Nanobody design against a Mycetocola lactococcin 972 family bacteriocin

Target, a lactococcin 972 family bacteriocin from Mycetocola (possibly one domain of it): MQYPAEGGFWQYGFKNAAIRSYYTVNRVHGSTVVLNGSETVRSVDTAPQKKSVAEKPALNYWGNDDAYYYRVL

Starting nanobody, numbered sequentially along the chain: EVQLVESGGGLVQPGGSLRLSCTTSTSISSLNYLGWYRQAPGKQRELVASITSSGTLNYADSMKGRFTISRDNARNTVFLEMNNLTTEDTAVYYCNAEKIISRYYEKAYWGQGTQVTVSS

The predicted pose of the binder on its target:
Amino acid sequence: MQYPAEGGFWQYGFKNAAIRSYYTVNRVHGSTVVLNGSETVRSVDTAPQKKSVAEKPALNYWGNDDAYYYRVL
Amino acid sequence: EVQLVESGGGLVQPGGSLRLSCTTSTSISSLNYLGWYRQAPGKQRELVASITSSGTLNYADSMKGRFTISRDNARNTVFLEMNNLTTEDTAVYYCNAEKIISRYYEKAYWGQGTQVTVSS
Repeated sequence: MQYPAEGGFWQYGFKNAAIRSYYTVNRVHGSTVVLNGSETVRSVDTAPQKKSVAEKPALNYWGNDDAYYYRVL
Repeated sequence: EVQLVESGGGLVQPGGSLRLSCTTSTSISSLNYLGWYRQAPGKQRELVASITSSGTLNYADSMKGRFTISRDNARNTVFLEMNNLTTEDTAVYYCNAEKIISRYYEKAYWGQGTQVTVSS
């Protein structure tokens, strides 16, 4: 999903040995990644129009369970 | 739908202490993130302390050593103990919770806030 109903632009997935969630929107917001159901990186609350960043290295990615979220505040 | 109700605010002298409480309408274990934020007049809302569902704690640097977040899962309550208060701690304190409600969205819920005033 790249254009959330809450607005803005959201990019997520596995790239360059890490799971990533990046969100930009014109309100305070954030993004989150979860690896294997428990290894969570929650972005800091991010100012409008700035990119929120959540990244987690996933060196043995194959067979991993990964999840990606965005939020607005 | 998650409701949050704060209590424990009030007027306190510098150097004093307060304990804030926030009761949630759902089990705390079903929430992904719980936090206390504050907002002073004319300033942006800022994180004070947070606790995740796994129990991981985070504090803003300026609050370390003075403030303690904790929870009582049986009573669906999160607490903020505030010690050695100064006039710079005067603000409205908000309880915040986050819950994953769909495949991609983590929704934030906010209480209405409780006023803390530190004054001689």

All structures here were predicted, and each outcome rests on scoring a modelled interface rather than on a measurement.

The first mutant carried p.Ser102Thr and p.Glu106Leu in the nanobody's CDR3 and was disfavored by the calculation relative to the starting design, which remained the current lead. Leu106 gave up glutamate's hydrogen bond to target Thr32 and lay against target Tyr69, keeping the backbone hydrogen bond to target Tyr70. Thr102, like serine, only grazed Tyr69. These modest changes did not clearly explain the decline.

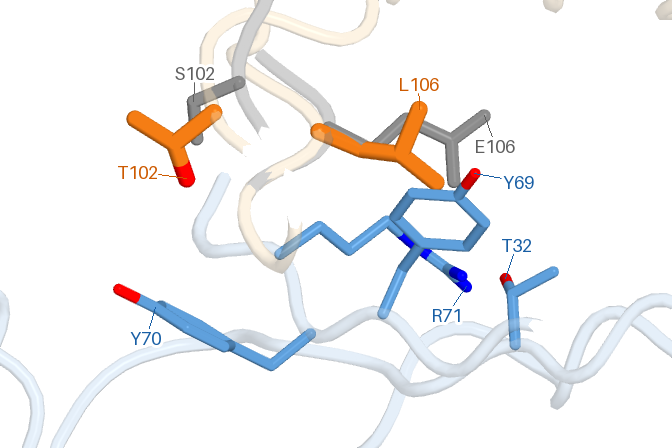
Edits p.Glu106Leu and p.Ser102Thr near target Thr32, Tyr69 and Tyr70, with old side chains gray, new ones orange and target residues blue. Each close-up shows one of several predicted models, with close polar atoms joined by dashes; the discussion ignores those that don't recur across predictions.

With p.Arg103Pro and p.Glu106Ser in CDR3, the next mutant was level with the current lead by the score and was not kept. Proline skimmed target Tyr68 and Tyr69 as arginine had. Ser106 lost the hydrogen bond to target Thr32 but retained the backbone bond to Tyr70, suggesting that the glutamate side chain was dispensable.

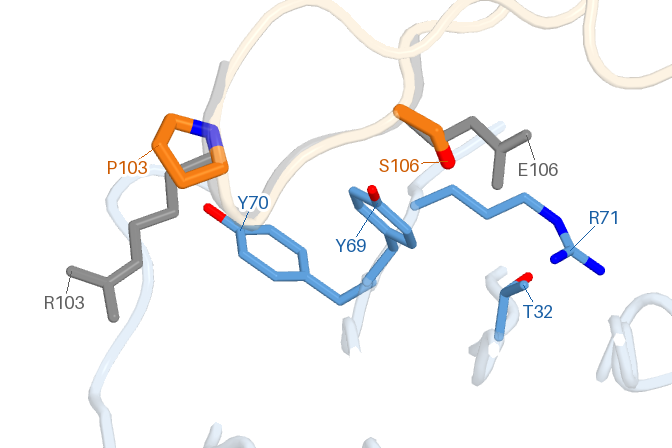
Edits p.Glu106Ser and p.Arg103Pro with target Thr32, Tyr69 and Tyr70.

The CDR3 edits p.Ile100Trp, p.Tyr105Phe and p.Glu106Trp were strongly disfavored, and the nanobody could not be placed reliably. In the current lead, Ile100 had rested on target Tyr69, and Tyr105 on target Glu6, Tyr70, Arg71 and Val72. The bulky tryptophans may have crowded this strand of the target, though no edit was isolated.

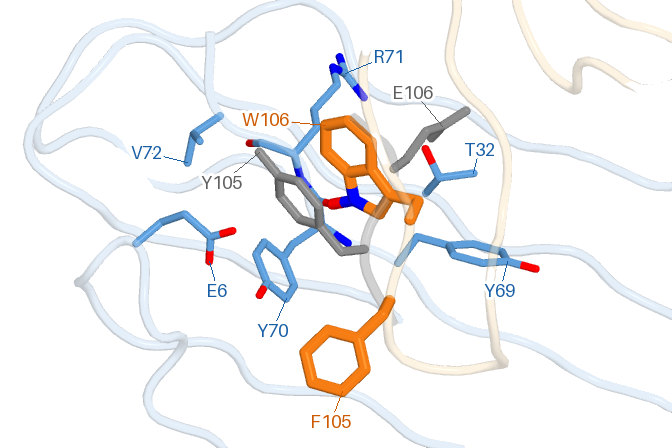
Edits p.Glu106Trp and p.Tyr105Phe with target Glu6, Thr32 and Tyr69 to Val72.

Combining p.Tyr33Leu in CDR1 with p.Ser102Tyr and p.Arg103Tyr in CDR3 gave a far inferior score and no dependable model of the complex. The mutant removed the ring that had lain against target Arg42 and put large rings where the binder had only brushed target Tyr68 and Tyr69. Either change could have been responsible.

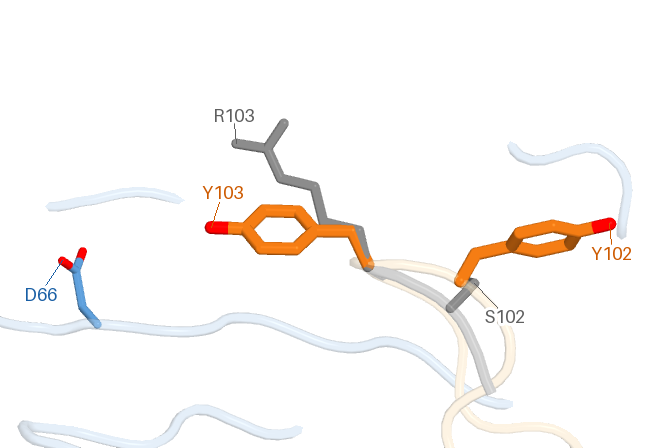
Edits p.Arg103Tyr and p.Ser102Tyr with target Asp66.

The calculation also strongly disfavored p.Tyr33Ile, p.Ile100Thr and p.Tyr105Phe together, leaving the binding mode uncertain. Threonine offered target Tyr69 less nonpolar surface, while Phe105 lacked only a hydroxyl. Position 33 had again lost its ring, hinting that target Arg42, whose flat, charged end can stack on aromatics, preferred one there.

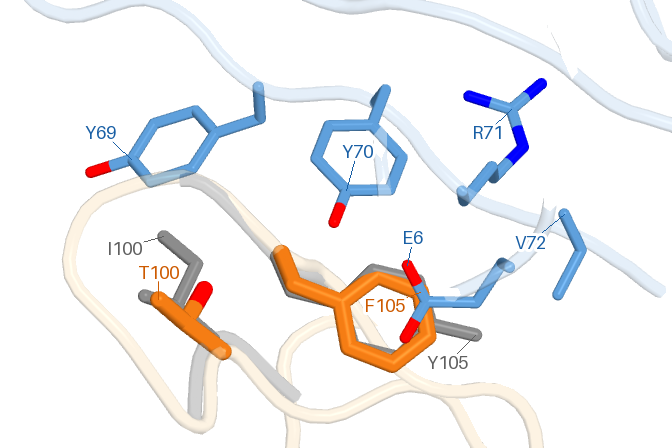
Edits p.Tyr105Phe and p.Ile100Thr with target Glu6 and Tyr69 to Val72.

A mutant with p.Tyr33Phe, p.Leu57Thr in CDR2 and p.Glu106Leu was superior by the score and became the current lead. Phe33 preserved the ring against target Arg42, and position 57 made no lasting contact before or after. Leu106 now covered both Thr32 and Tyr69 of the target, with its backbone bond intact. The binder's framework Tyr37 gained packing on target Asp45 and Leu73, and binder Glu98 no longer sat near the like-charged Asp45. Since Leu106 had also appeared in the disfavored first mutant, the gain was best assigned to the combination.

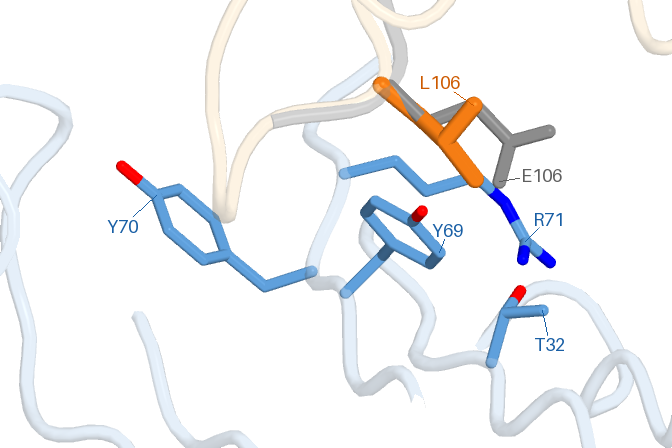
Edit p.Glu106Leu with target Thr32, Tyr69, Tyr70 and Arg71.

Adding p.Thr52Leu in CDR2 and p.Ile100Pro in CDR3 was favored by the calculation, and both edits passed into the current lead. Thr52 had made no consistent contact, whereas the longer, nonpolar leucine reached target Thr40. Pro100 sat on target Tyr69 as isoleucine had. Proline packs well on aromatic rings and may have stiffened the loop, but the two contributions were not separated.

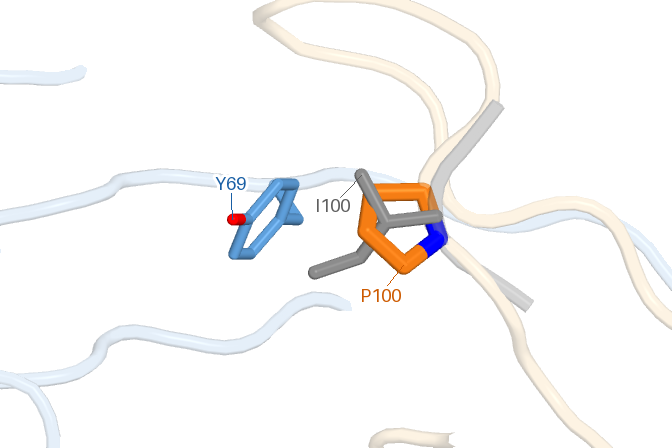
Edit p.Ile100Pro with target Tyr69.

The CDR3 mutant p.Ser102Val, p.Tyr104Arg, p.Tyr105Arg and p.Leu106Met proved far inferior by the score. Tyr104 had nestled among target Gln2, Trp10, Tyr12 and Tyr70; arginine kept the backbone bond to Tyr70 but packed only on Trp10 and Tyr12. Arg105 formed a salt bridge with target Glu6 yet lost Val72. Met106 left target Thr32, and Val102 drifted from Tyr69. The new charge pair apparently could not make up for the lost packing.

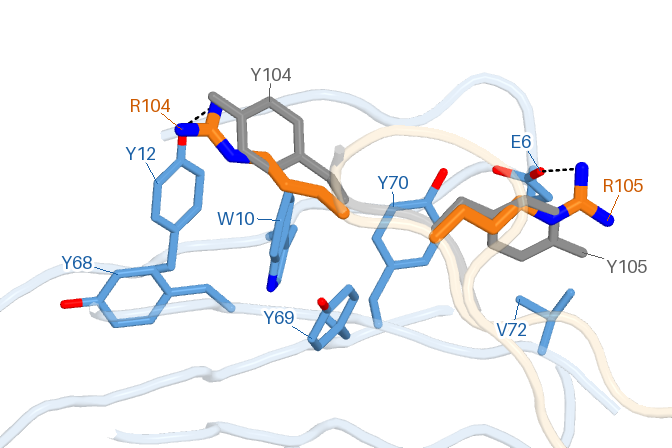
Edits p.Tyr104Arg and p.Tyr105Arg with target Glu6, Trp10, Tyr12, Tyr70 and Val72.

Next, p.Asn32Ile in CDR1 with p.Ile101Val, p.Ser102Thr and p.Tyr105Phe in CDR3 was favored, making this mutant the current lead. Asn32 had only lightly touched target Val34 and Tyr69, while isoleucine settled on Tyr69. Phe105 kept tyrosine's contacts with target Glu6, Tyr70 and Val72, position 101 stayed clear of the target, and Thr102 remained marginal. Added hydrophobic cover on Tyr69 was a plausible, though unisolated, explanation.

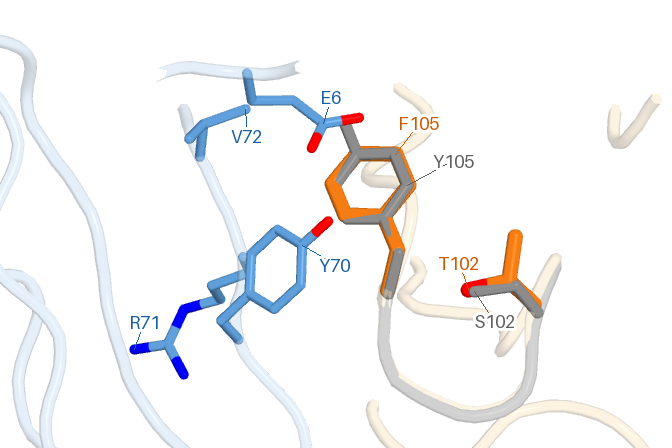
Edits p.Tyr105Phe and p.Ser102Thr with target Glu6, Tyr70, Arg71 and Val72.

The calculation heavily disfavored p.Leu52Gln, p.Glu98Lys, p.Phe105Glu and p.Ala108Val, and gave no trustworthy placement. In CDR3, Glu98 had formed salt bridges with target Arg42 and Arg71, so lysine would probably be repelled there, as would Glu105 beside target Glu6. Gln52 made the partner of target Thr40 polar, and Val108 enlarged a residue at the edge of target Val72.

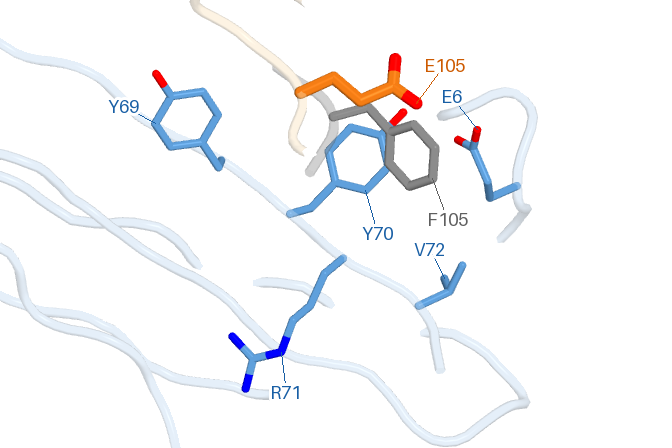
Edit p.Phe105Glu, laid onto the earlier design's pose, with target Glu6 and Tyr69 to Val72.

The pair p.Phe105Trp and p.Leu106Thr was markedly inferior by the score. Trp105 left the site on target Glu6, Tyr70 and Val72 and merely brushed Tyr68 and Tyr69. Thr106 stayed on Tyr69 but lost Thr32 and the backbone bond to Tyr70. Binder Glu98 also parted from target Arg71, and Pro100 from Tyr69. Despite new hydrogen bonds from binder residues 102 and 103, CDR3 seemed to have slipped along the target's strand.

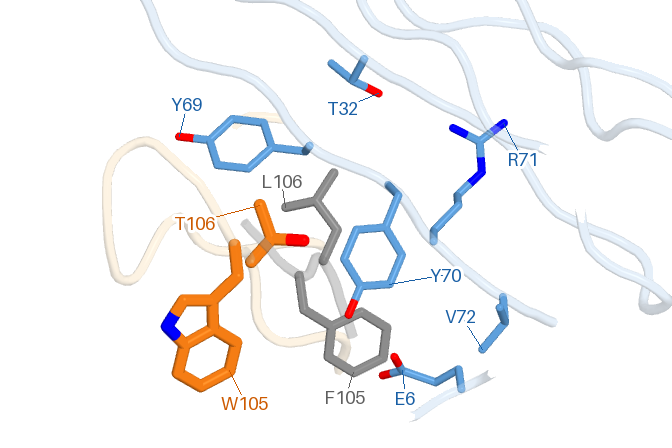
Edits p.Phe105Trp and p.Leu106Thr with target Glu6, Thr32 and Tyr69 to Val72.

A mutant bearing p.Phe33Gln, p.Glu98Ser and p.Phe105Ala was strongly disfavored and docked in a different way. Gln33 and Ser98 left the target's arginines and made only glancing contact with its Tyr12, while Ala105 lay on target Tyr69. Removing the rings and the acid together probably left too little to hold the original orientation.

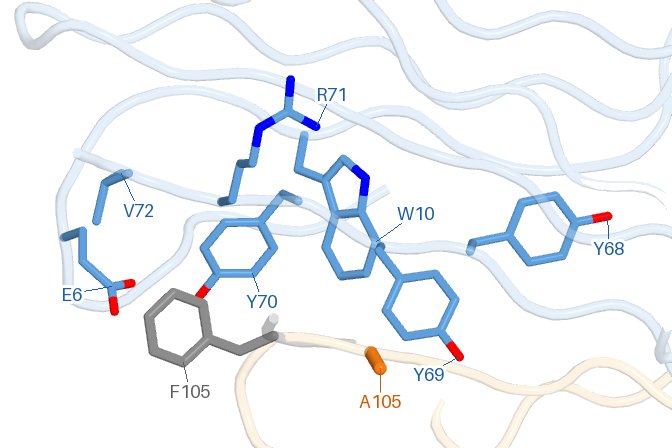
Edit p.Phe105Ala with target Glu6, Trp10 and Tyr68 to Val72.

For p.Phe33Met with p.Glu98Gly, the score was far inferior and the complex could not be modelled with confidence. Both original residues had engaged target Arg42, and Glu98 had also held Arg71. A flexible methionine and a glycine offered neither ring nor charge, consistent with this basic patch being an anchor.

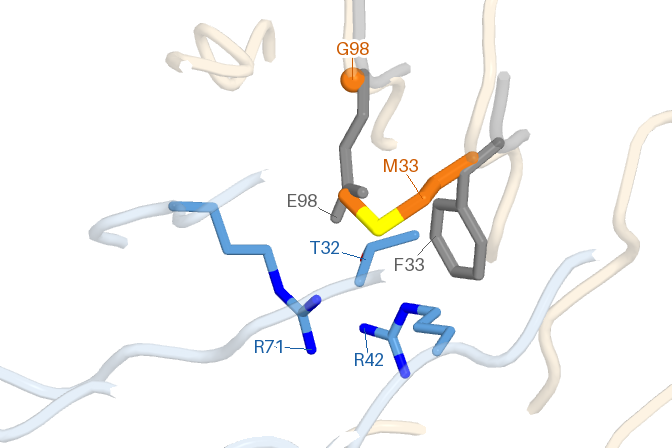
Edits p.Phe33Met and p.Glu98Gly with target Thr32, Arg42 and Arg71.

The edits p.Glu98Met and p.Leu106Tyr were likewise heavily disfavored, with no reliable docking. Methionine had roughly glutamate's reach but could not form salt bridges with target Arg42 and Arg71. Tyrosine added bulk where leucine had fitted against target Thr32 and Tyr69, so the lost charge was not the only possible cause.

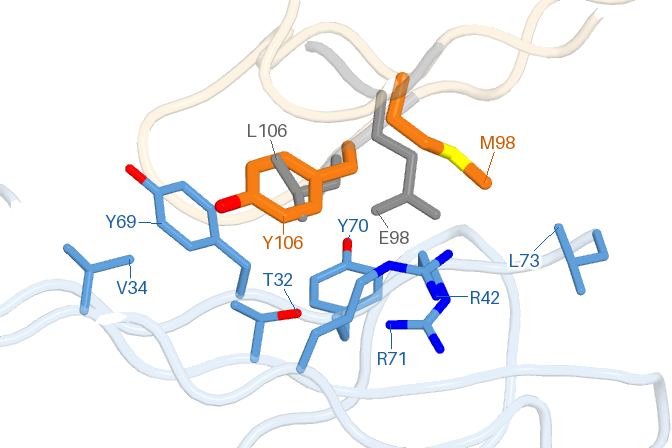
Edits p.Leu106Tyr and p.Glu98Met with target Thr32, Arg42, Tyr69 and Arg71.

Together, p.Leu52Tyr, p.Glu98Asp, p.Phe105His and p.Leu106Tyr were far inferior by the score. The shorter Asp98 paired with target Arg42 but not Arg71, and His105 retained only target Tyr70. Tyr52 spanned target Thr40 and Arg42, Tyr106 hydrogen-bonded to target Thr32 and Arg71, and binder Arg103 gained a salt bridge to target Asp66. However, binder residues 104 and 106 both lost their backbone bonds to Tyr70, suggesting that new side-chain contacts were a poor substitute for that pairing.

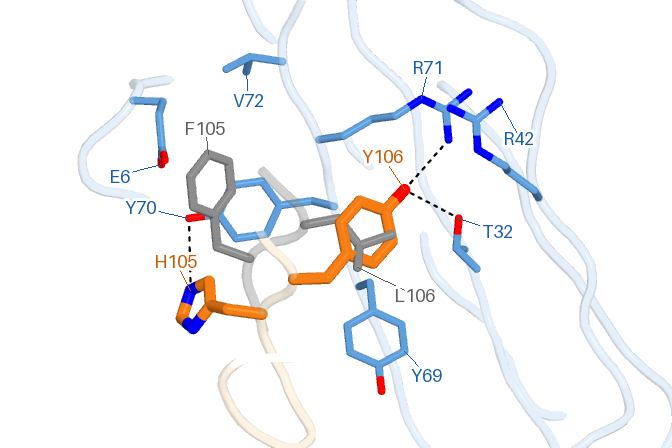
Edits p.Leu106Tyr and p.Phe105His with target Glu6, Thr32, Arg42 and Tyr69 to Val72.

The calculation neither favored nor disfavored p.Ile32Met with p.Tyr104Met, and the current lead stood. Met32 lay on target Tyr69 as isoleucine had. Met104 gave up target Gln2 and Tyr12, including the hydrogen bond to Tyr12, but kept its packing on Trp10 and Tyr70 and the backbone bond. A long nonpolar side chain appeared sufficient in this aromatic patch.

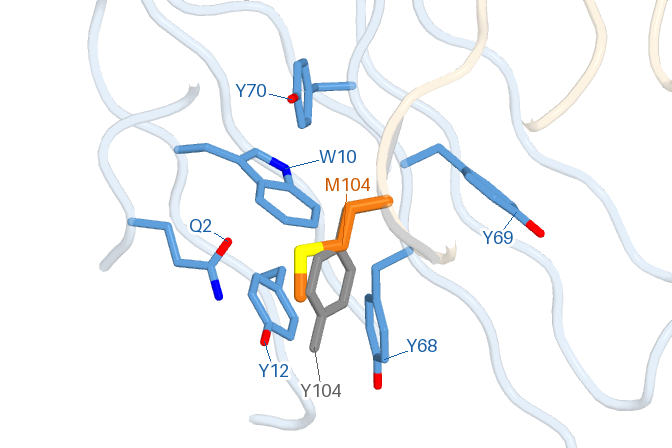
Edit p.Tyr104Met with target Gln2, Trp10, Tyr12 and Tyr70.

A mutant with p.Ile32Arg, p.Phe33Tyr and p.Phe105Tyr was inferior by the score. Arg32 abandoned target Tyr69 to lie on Val34 and hydrogen-bond to Thr40. The restored tyrosines kept the phenylalanines' contacts, with Tyr105 adding target Arg71, but binder Tyr37 lost its hydrogen bonds to target Arg42 and Asp45. Those losses and the reduced cover on Tyr69 may have caused the drop.

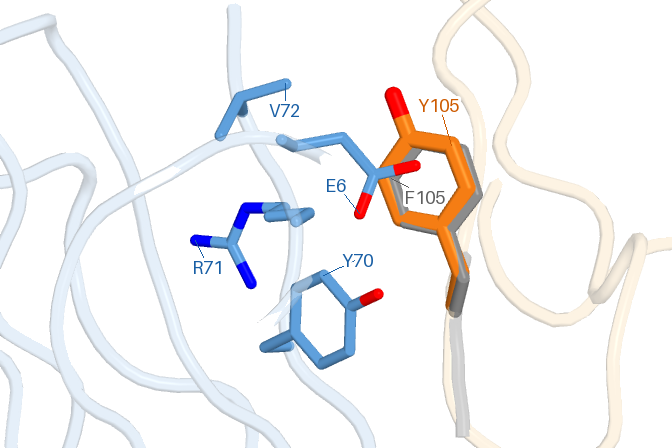
Edit p.Phe105Tyr with target Glu6, Tyr70, Arg71 and Val72.

The combination of p.Ile32Met, p.Ser54Asp in CDR2, p.Val101Ile and p.Phe105Tyr tied roughly with the current lead by the score and was not adopted. Met32 stayed on target Tyr69, Asp54 skirted target Ser38 as serine had, and Ile101 made no persistent contact. Tyr105 matched phenylalanine's packing, so the hydroxyl seemed to matter little.

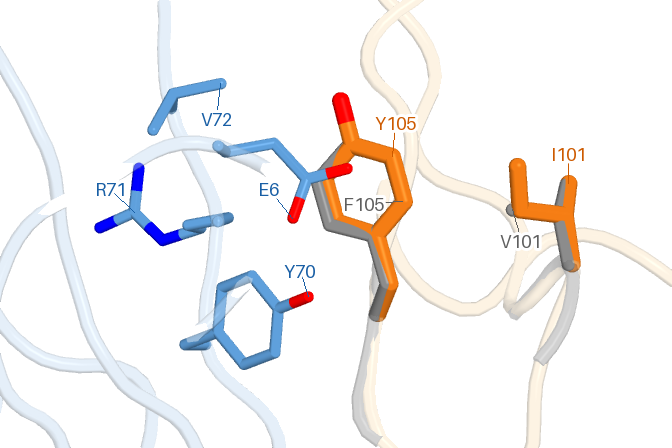
Edits p.Phe105Tyr and p.Val101Ile with target Glu6, Tyr70, Arg71 and Val72.

The best design overall was therefore the ninth mutant, far superior to the start by the score and with a confidently predicted interface. It carried p.Asn32Ile, p.Tyr33Phe, p.Thr52Leu, p.Leu57Thr, p.Ile100Pro, p.Ile101Val, p.Ser102Thr, p.Tyr105Phe and p.Glu106Leu.

Final nanobody: EVQLVESGGGLVQPGGSLRLSCTTSTSISSLIFLGWYRQAPGKQRELVASILSSGTTNYADSMKGRFTISRDNARNTVFLEMNNLTTEDTAVYYCNAEKPVTRYFLKAYWGQGTQVTVSS

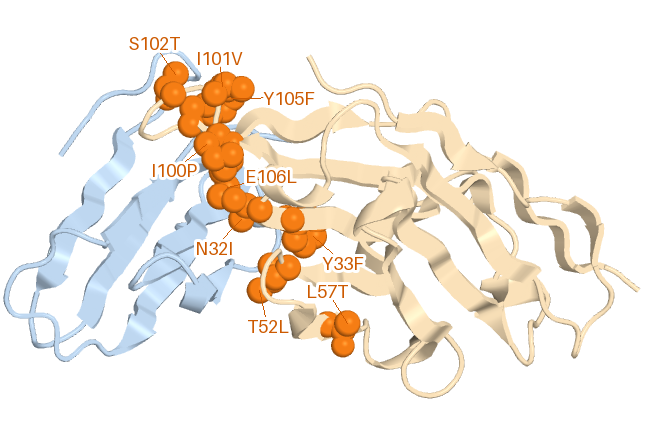
The whole final complex, with the target pale blue, the binder pale orange and side chains that differ from the start as orange spheres.

For this target, the predictions favored a CDR3 paired with the backbone of target Tyr70 through binder positions 104 and 106. Around that pairing, they favored tyrosine or methionine at 104 against target Trp10, phenylalanine or tyrosine at 105 against target Glu6, Tyr70 and Val72, and nonpolar cover for target Tyr69 from isoleucine or methionine at 32, proline at 100 and leucine at 106. The target's basic patch was best met by Glu98, bridging Arg42 and Arg71, and an aromatic ring at 33. Binder Leu52 on target Thr40, framework Tyr37 on target Arg42 and Asp45, and framework Trp110 on target Leu73 completed the interface.

The predictions argued against replacing Glu98, even with aspartate, removing the ring at 33, putting arginine at 32 or 104, using a charged, small, histidine or tryptophan side chain at 105, or placing a large aromatic at 106. Because every mutant combined edits, these were patterns across mutants rather than isolated effects.